The target is a UPF0033 domain-containing protein from Sutterella. The site considered here spans a helix, the strands beside it and nearby loops, including the start of the chain.

Target sequence: MSADAPGKSPEVVLDLPGLECPMPVLKAKKALSGMAPGALLEVRSTDPHSHPDLAEFCRQTGHVLLSQTTSGSGNEAVWISQIERKPE

Starting binder, a nanobody: EVQLLESGGGEVQPGGSLRLSCAASGFTISDNQWSWYRQAPGKQREWVSVINHVGYTRYAESVKGRFTISRDNAKNTLYLQMSSLRAEDTAVYYCAKPPEYGSDNLPWYWGQGTLVTVKP

The predicted pose of the binder on its target:
Amino acid sequence: MSADAPGKSPEVVLDLPGLECPMPVLKAKKALSGMAPGALLEVRSTDPHSHPDLAEFCRQTGHVLLSQTTSGSGNEAVWISQIERKPE
Amino acid sequence: EVQLLESGGGEVQPGGSLRLSCAASGFTISDNQWSWYRQAPGKQREWVSVINHVGYTRYAESVKGRFTISRDNAKNTLYLQMSSLRAEDTAVYYCAKPPEYGSDNLPWYWGQGTLVTVKP
């Protein structure tokens, strides 16, 4: 759980219920392109595939994946990724 | 199978130093993002530091300037050099790897943890 991360709140939160692969990655890519270096993006998805997909996206692009957690259970689970926009 | 094994924890006085290690098997550290997390008793697990595949590093504000993440590609090992340790750093430290692309939603891979205790 990263809700208590010291001193850092997400600049952008994407709440993406019902969107499936590849949409969480595409939405994250668009949001990050408009964010300043070092800013924090939080992606909230109902698709469990968003976690490995966003991890690979960060690996390929250089954005920094800070955490991936889940909130809730079953069909109500929210798959949360926190991504820091790369310096350059 | 992916396995992560932390070591190097122990008891230390305030202001002391420790170096944690995370030995990885089943994949190559240099091709992946690797993180350290910690969990103090009764608290939620929190992110500490990350190193990505191109060598960028990031730190939680609470440890910035005191902790250094690094890796040794030849040993497939991740390190966390901790210095200027304080009582608030007391926690079980975990190394972690995110799920791999194309997998069937496997959870993050976690080690079993290594305990760091900073005595008063």

Numbering runs sequentially along each chain and follows no antibody scheme. Every structure and outcome here comes from computational prediction, and none is measured. Each round tries one or more swaps on the best design so far, called the incumbent.

## Round 1: position 53

The swap is H to S at position 53, in CDR2, the second of the binder's three recognition loops. The starting design has no reliable placement on the target, so the histidine's contacts are unknown. The predicted outcome is a loss of binding. The variant is no easier to place, leaving the cause open.

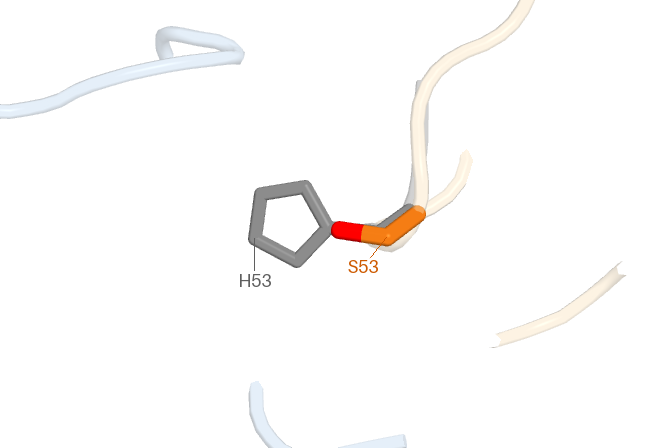
H to S at position 53, with the old binder laid onto the new pose, the old side chain gray and the new orange; target residues, blue when shown, are too distant to appear. Only one of the repeated predictions is pictured each time, with dashes for its possible hydrogen bonds; a bond that most other predictions lack is treated as absent in the text.

## Round 2: positions 31 and 105

Two swaps come together: D to Y at position 31 in CDR1 and N to K at position 105 in CDR3, both without known partners. Set against the incumbent, the variant is a weaker predicted binder. Both swaps shift the charge toward positive, but neither can be singled out.

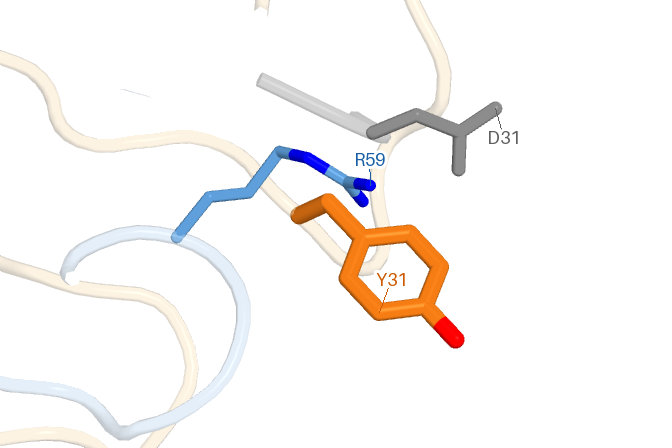
D to Y at position 31, beside target R59.

## Round 3: position 58

Next is R to N at position 58 in CDR2, where the arginine's contacts are unresolved. The computed comparison with the incumbent comes out worse. Asparagine gives up reach and charge, though the uncertain pose cannot show whether either matters.

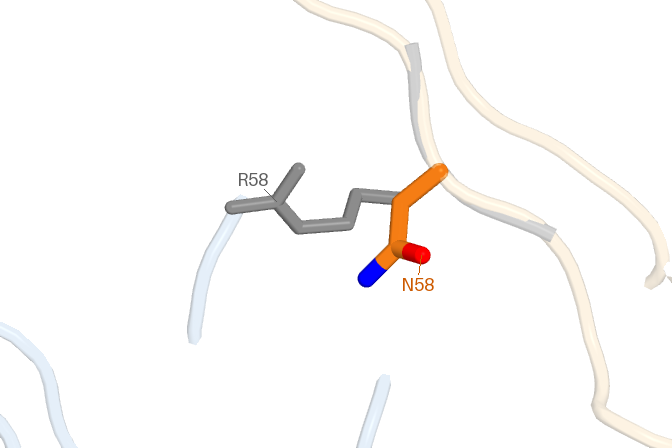
R to N at position 58, with the old binder overlaid on the new pose and no target residue nearby.

## Round 4: position 52

N to Y at position 52 replaces a small CDR2 amide of unknown contacts with an aromatic ring. The swap is predicted to reduce affinity. Crowding is a possible cause, but there is no dependable complex to check it against.

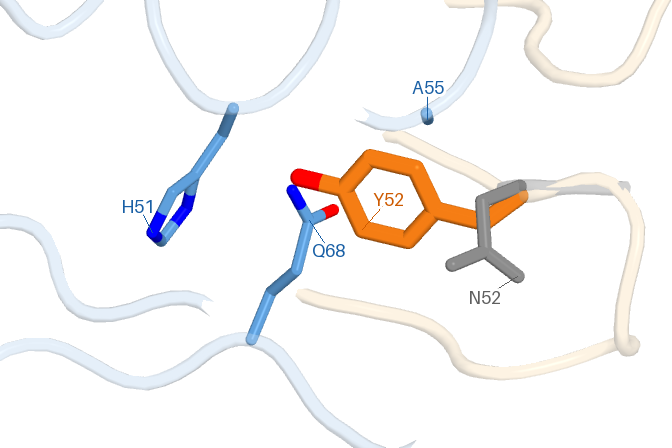
N to Y at position 52, overlaid on the new pose near target H51, A55 and Q68.

## Round 5: position 50

V to A at position 50 trims a CDR2 side chain whose partners cannot be assigned. If it were made, binding would be expected to suffer. Lost hydrophobic packing is a plausible guess.

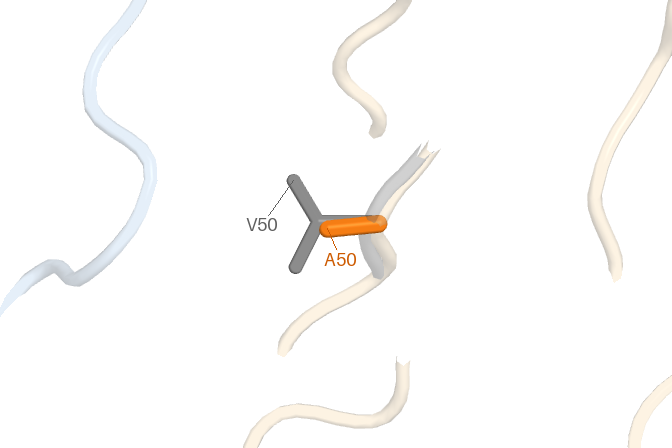
V to A at position 50, overlaid on the new pose with no target residue in range.

## Round 6: position 33

Q to I at position 33 exchanges a CDR1 amide, its contacts undetermined, for a branched hydrocarbon. Next to the incumbent, the variant is predicted to bind worse. Isoleucine's side chain cannot form hydrogen bonds, which may contribute.

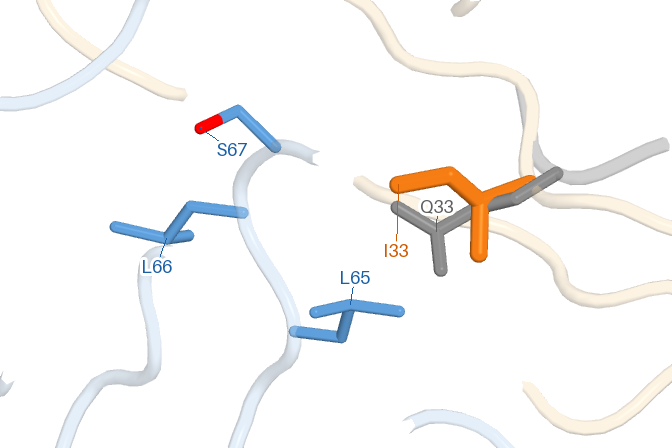
Q to I at position 33, overlaid on the new pose near target L65, L66 and S67.

## Round 7: position 98

P to L at position 98 alters a CDR3 proline with no established contacts. The modelled outcome is a loss of binding, so the starting design remains the incumbent. Proline restricts the backbone and may hold this part of the loop in a useful shape.

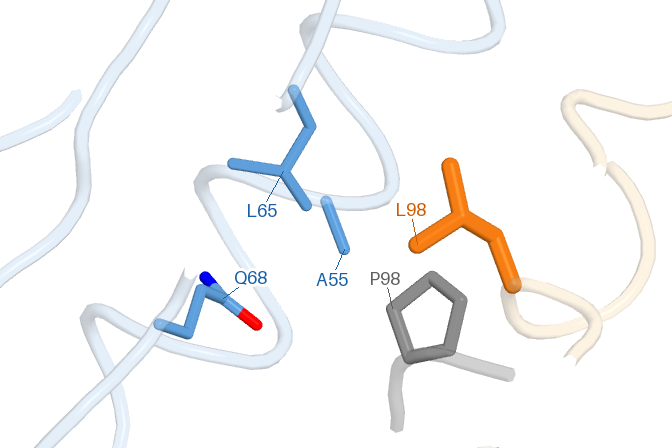
P to L at position 98, with target A55, L65 and Q68.

## Round 8: position 107

P to A at position 107 alters another CDR3 proline with no established contacts. Set against the incumbent, this variant is a stronger predicted binder and takes its place.

The complex now has a well-defined pose, yet A107 makes no consistent contact with the target. The benefit is probably indirect: removing the proline ring may let the loop present its other side chains differently.

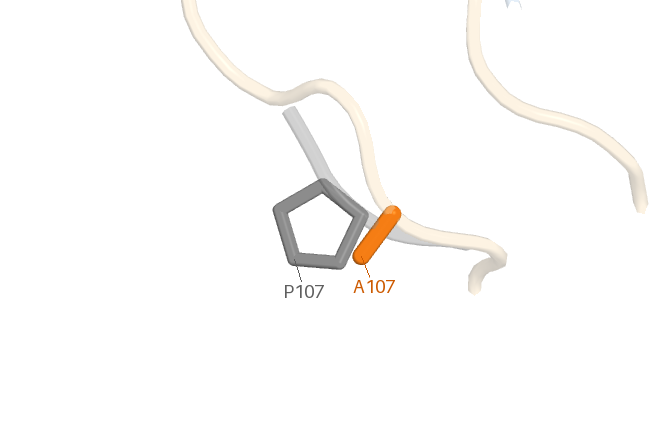
P to A at position 107, with no target residue close enough to draw.

## Round 9: position 56

The swap is Y to R at position 56 in CDR2. The tyrosine rests against target V64 and P87 and hydrogen bonds to target E84. Compared with the incumbent, predicted binding is far worse, and the pose becomes uncertain. Arginine might seem a natural partner for glutamate, but it probably replaces the ring poorly against the nonpolar valine and proline.

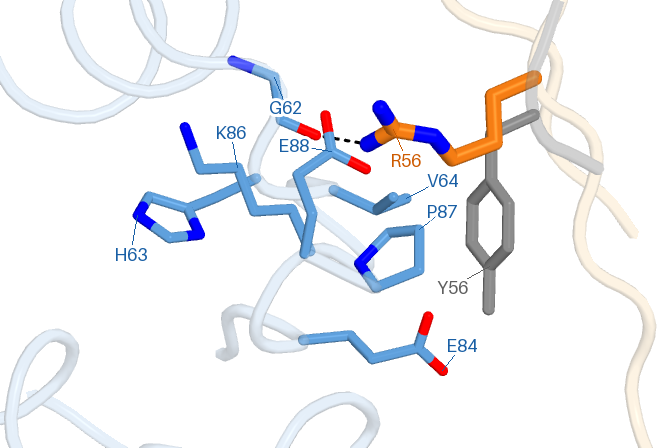
Y to R at position 56, with target residues including V64, E84 and P87.

## Round 10: position 33

Q to N at position 33 shortens a glutamine that lies against target L65 and hydrogen bonds to its backbone. The swap is modelled as affinity-reducing, and the variant cannot be placed reliably. The amide survives, but with one less carbon it may not reach the target backbone.

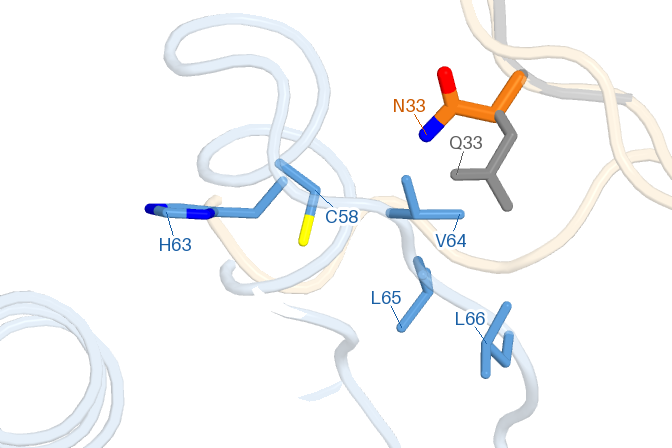
Q to N at position 33, overlaid on the earlier pose near target V64, L65 and L66.

## Round 11: position 33

Q to L at position 33 replaces the same glutamine, the partner of target L65, with a nonpolar residue of similar size. If it were made, binding would be expected to fall sharply. No clear pose remains. Together with isoleucine and asparagine, this suggests that the position needs both a polar tip and glutamine's length.

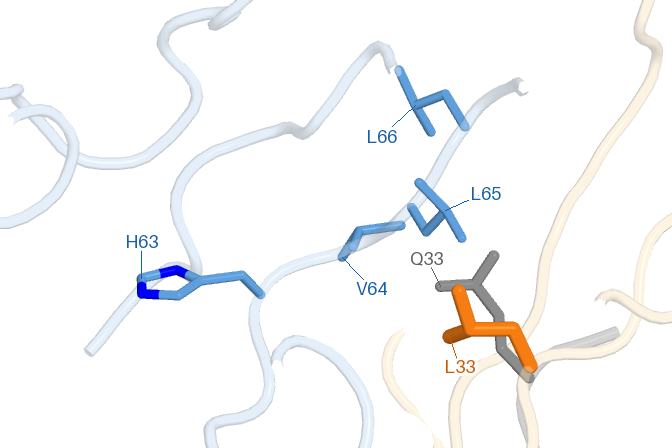
Q to L at position 33, overlaid on the earlier pose near target H63, V64, L65 and L66.

## Round 12: positions 53 and 101

This round pairs H to S at position 53 with Y to M at position 101 in CDR3. The histidine touches target R59 and hydrogen bonds to its backbone, while the tyrosine lies against target D53 and E56 on the helix. Next to the incumbent, the variant is predicted to bind better, and both swaps are carried forward alongside A107.

Serine and methionine keep those same contacts, while binder R58 stops touching target E84, so the contacts do not explain the gain. Serine alone fared worse in round 1, but in a different background, so methionine cannot simply take the credit.

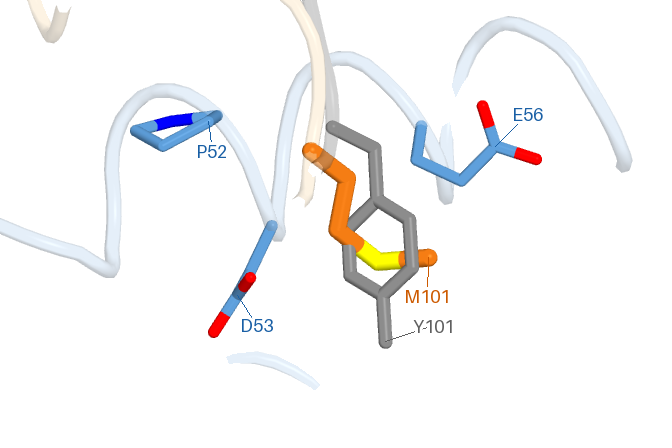
Y to M at position 101, with target P52, D53 and E56.

## Round 13: positions 33 and 100

Q to L at position 33 is joined by E to R at position 100 in CDR3. The glutamine bonds to the backbone of target L65, and the glutamate only grazes target P52. The predicted outcome is a large loss of binding, with no settled pose. Leucine alone was similarly costly in round 11, so this says little about the charge reversal.

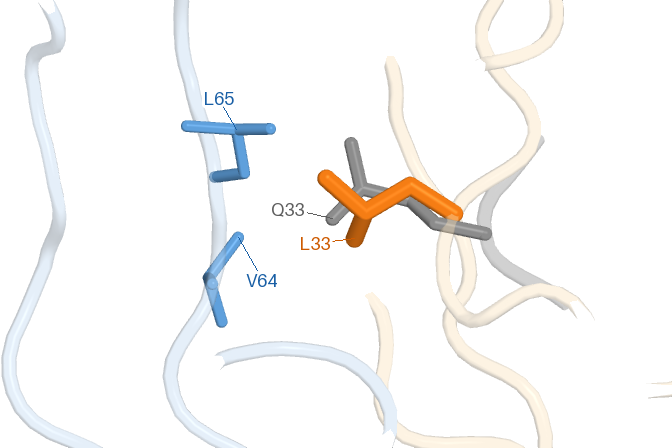
Q to L at position 33, overlaid on the earlier pose near target V64 and L65.

## Round 14: position 53

S to F at position 53 replaces the serine that touches target R59 and bonds to its backbone. Set against the incumbent, the variant is a weaker predicted binder. Phenylalanine still leans on R59, and binder R58 regains contact with target E84, but the hydrogen bond is gone. Histidine and serine both supply that bond, so its loss is the likely cost.

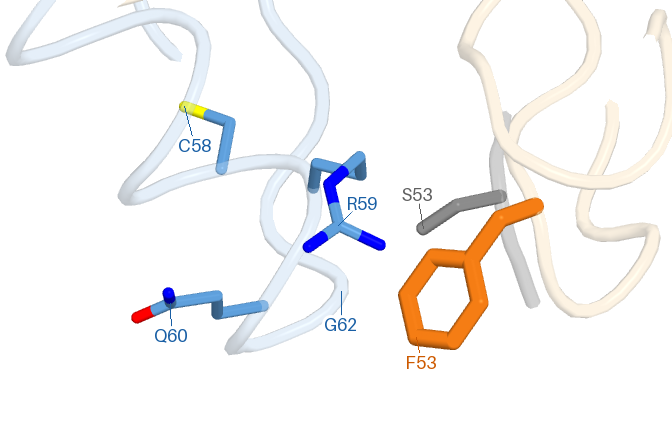
S to F at position 53, with target C58, R59, Q60 and G62.

## Round 15: position 108

The swap is W to R at position 108 in CDR3. The tryptophan lies across target L65, S67 and Q68 and hydrogen bonds to Q68. The computed comparison with the incumbent is far worse, and the placement becomes unreliable. Tryptophan offers a broad, rigid face along with a hydrogen bond donor, and flexible, charged arginine probably cannot cover the strand as well.

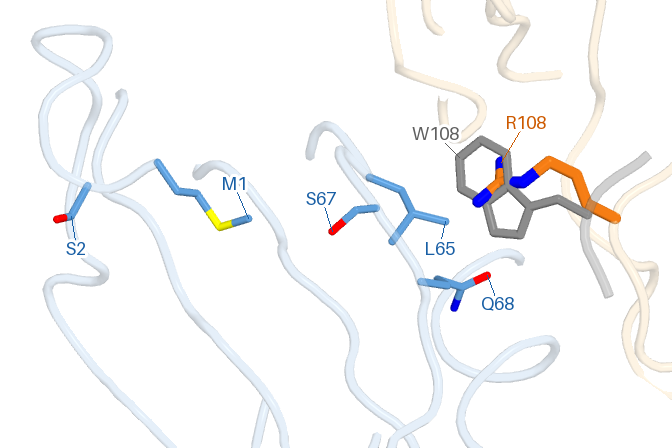
W to R at position 108, with target M1, S2, L65, S67 and Q68.

## Round 16: positions 52 and 56

N to S at position 52 comes with Y to F at position 56. The asparagine hydrogen bonds to the backbone of target G62, and the tyrosine now rests on target P87. The pair is predicted to reduce affinity greatly, leaving no trustworthy pose. Serine may be too short to reach G62, or the tyrosine hydroxyl may matter; the two effects cannot be separated.

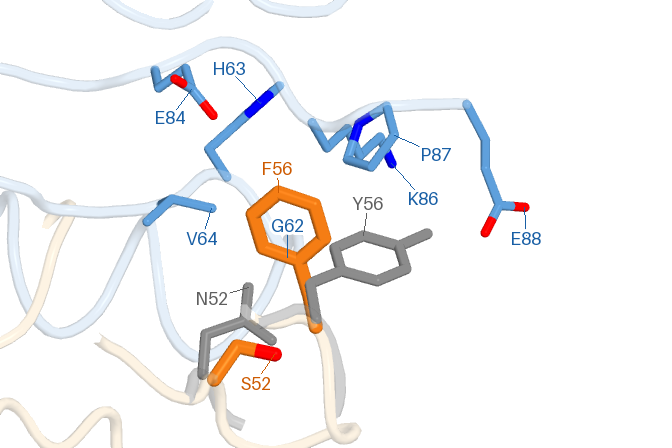
N to S at position 52 and Y to F at position 56, overlaid on the earlier pose near target G62, V64, E84 and P87.

## Round 17: positions 50 and 108

V to M at position 50 comes with W to V at position 108. Binder V50 meets target V64, and binder W108 covers target L65, S67 and Q68. If both were made, binding would be expected to suffer badly. The pose is again unresolved. Valine probably leaves much of the tryptophan's patch bare, and methionine may crowd its own site, but neither is tested alone.

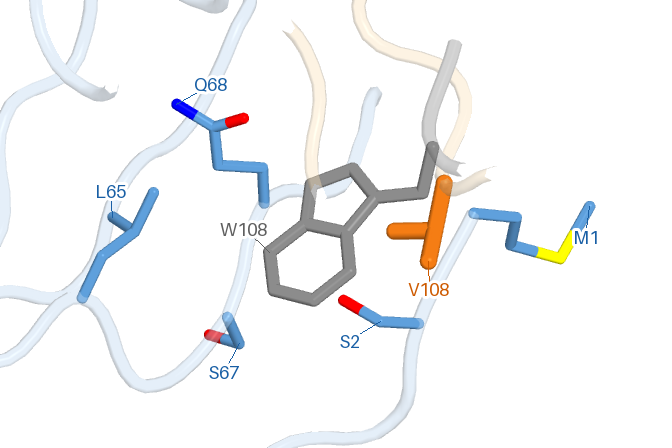
W to V at position 108, overlaid on the earlier pose near target L65, S67 and Q68.

## Round 18: position 34

W to V at position 34 shrinks a CDR1 residue with no consistent target contact. Next to the incumbent, the variant is predicted to bind better, and the swap is kept. Valine makes no lasting contact either, so the interface offers no direct explanation. Altered packing within the binder may help position its neighbor Q33.

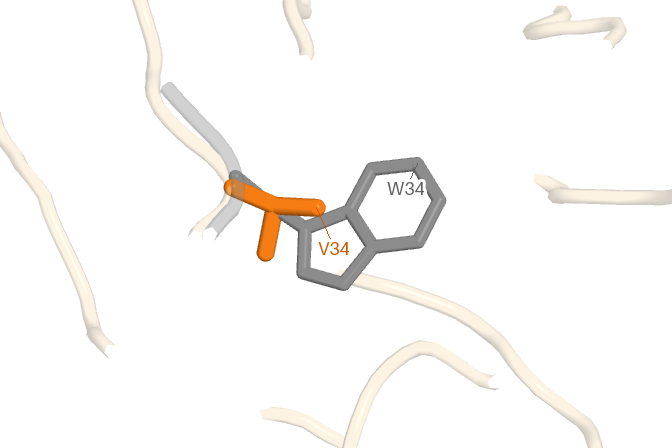
W to V at position 34, with no target residue close enough to draw.

## The best design

The best design carries P to A at position 107, H to S at position 53, Y to M at position 101 and W to V at position 34. Its predicted binding is far better than the start's, and its interface is modelled with confidence.

Final sequence: EVQLLESGGGEVQPGGSLRLSCAASGFTISDNQVSWYRQAPGKQREWVSVINSVGYTRYAESVKGRFTISRDNAKNTLYLQMSSLRAEDTAVYYCAKPPEMGSDNLAWYWGQGTLVTVKP

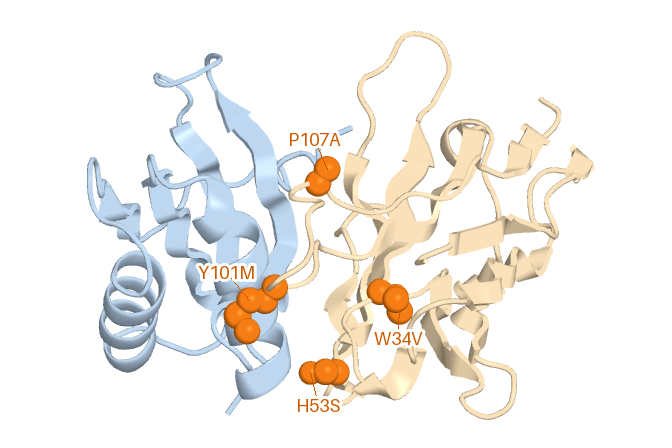
The whole final complex, with the target pale blue, the binder pale orange and side chains that differ from the start as orange spheres.

## What this target wants

The predictions favor polar side chains that reach the target's backbone: binder Q33 to target L65, N52 to target G62 and S53 to target R59. Glutamine at 33 has the strongest support, since shorter and nonpolar replacements all fare worse.

Around these bonds they favor close packing, with binder W108 on target L65 and Q68, Y56 on target P87 and a compact V50 on target V64. Binder P99, M101 and L106 cover the helix, and R58 forms a salt bridge with target E84. Framework residues Y37, R45, W47 and W110 add contacts around the target's first residues and L66, though no swap tests them.

Away from direct contact, the predictions prefer alanine at binder position 107 and valine at 34. They argue against removing the backbone hydrogen bonds, and against trading the aromatic rings at 56 or 108 for arginine, even where an acidic target residue lies close by.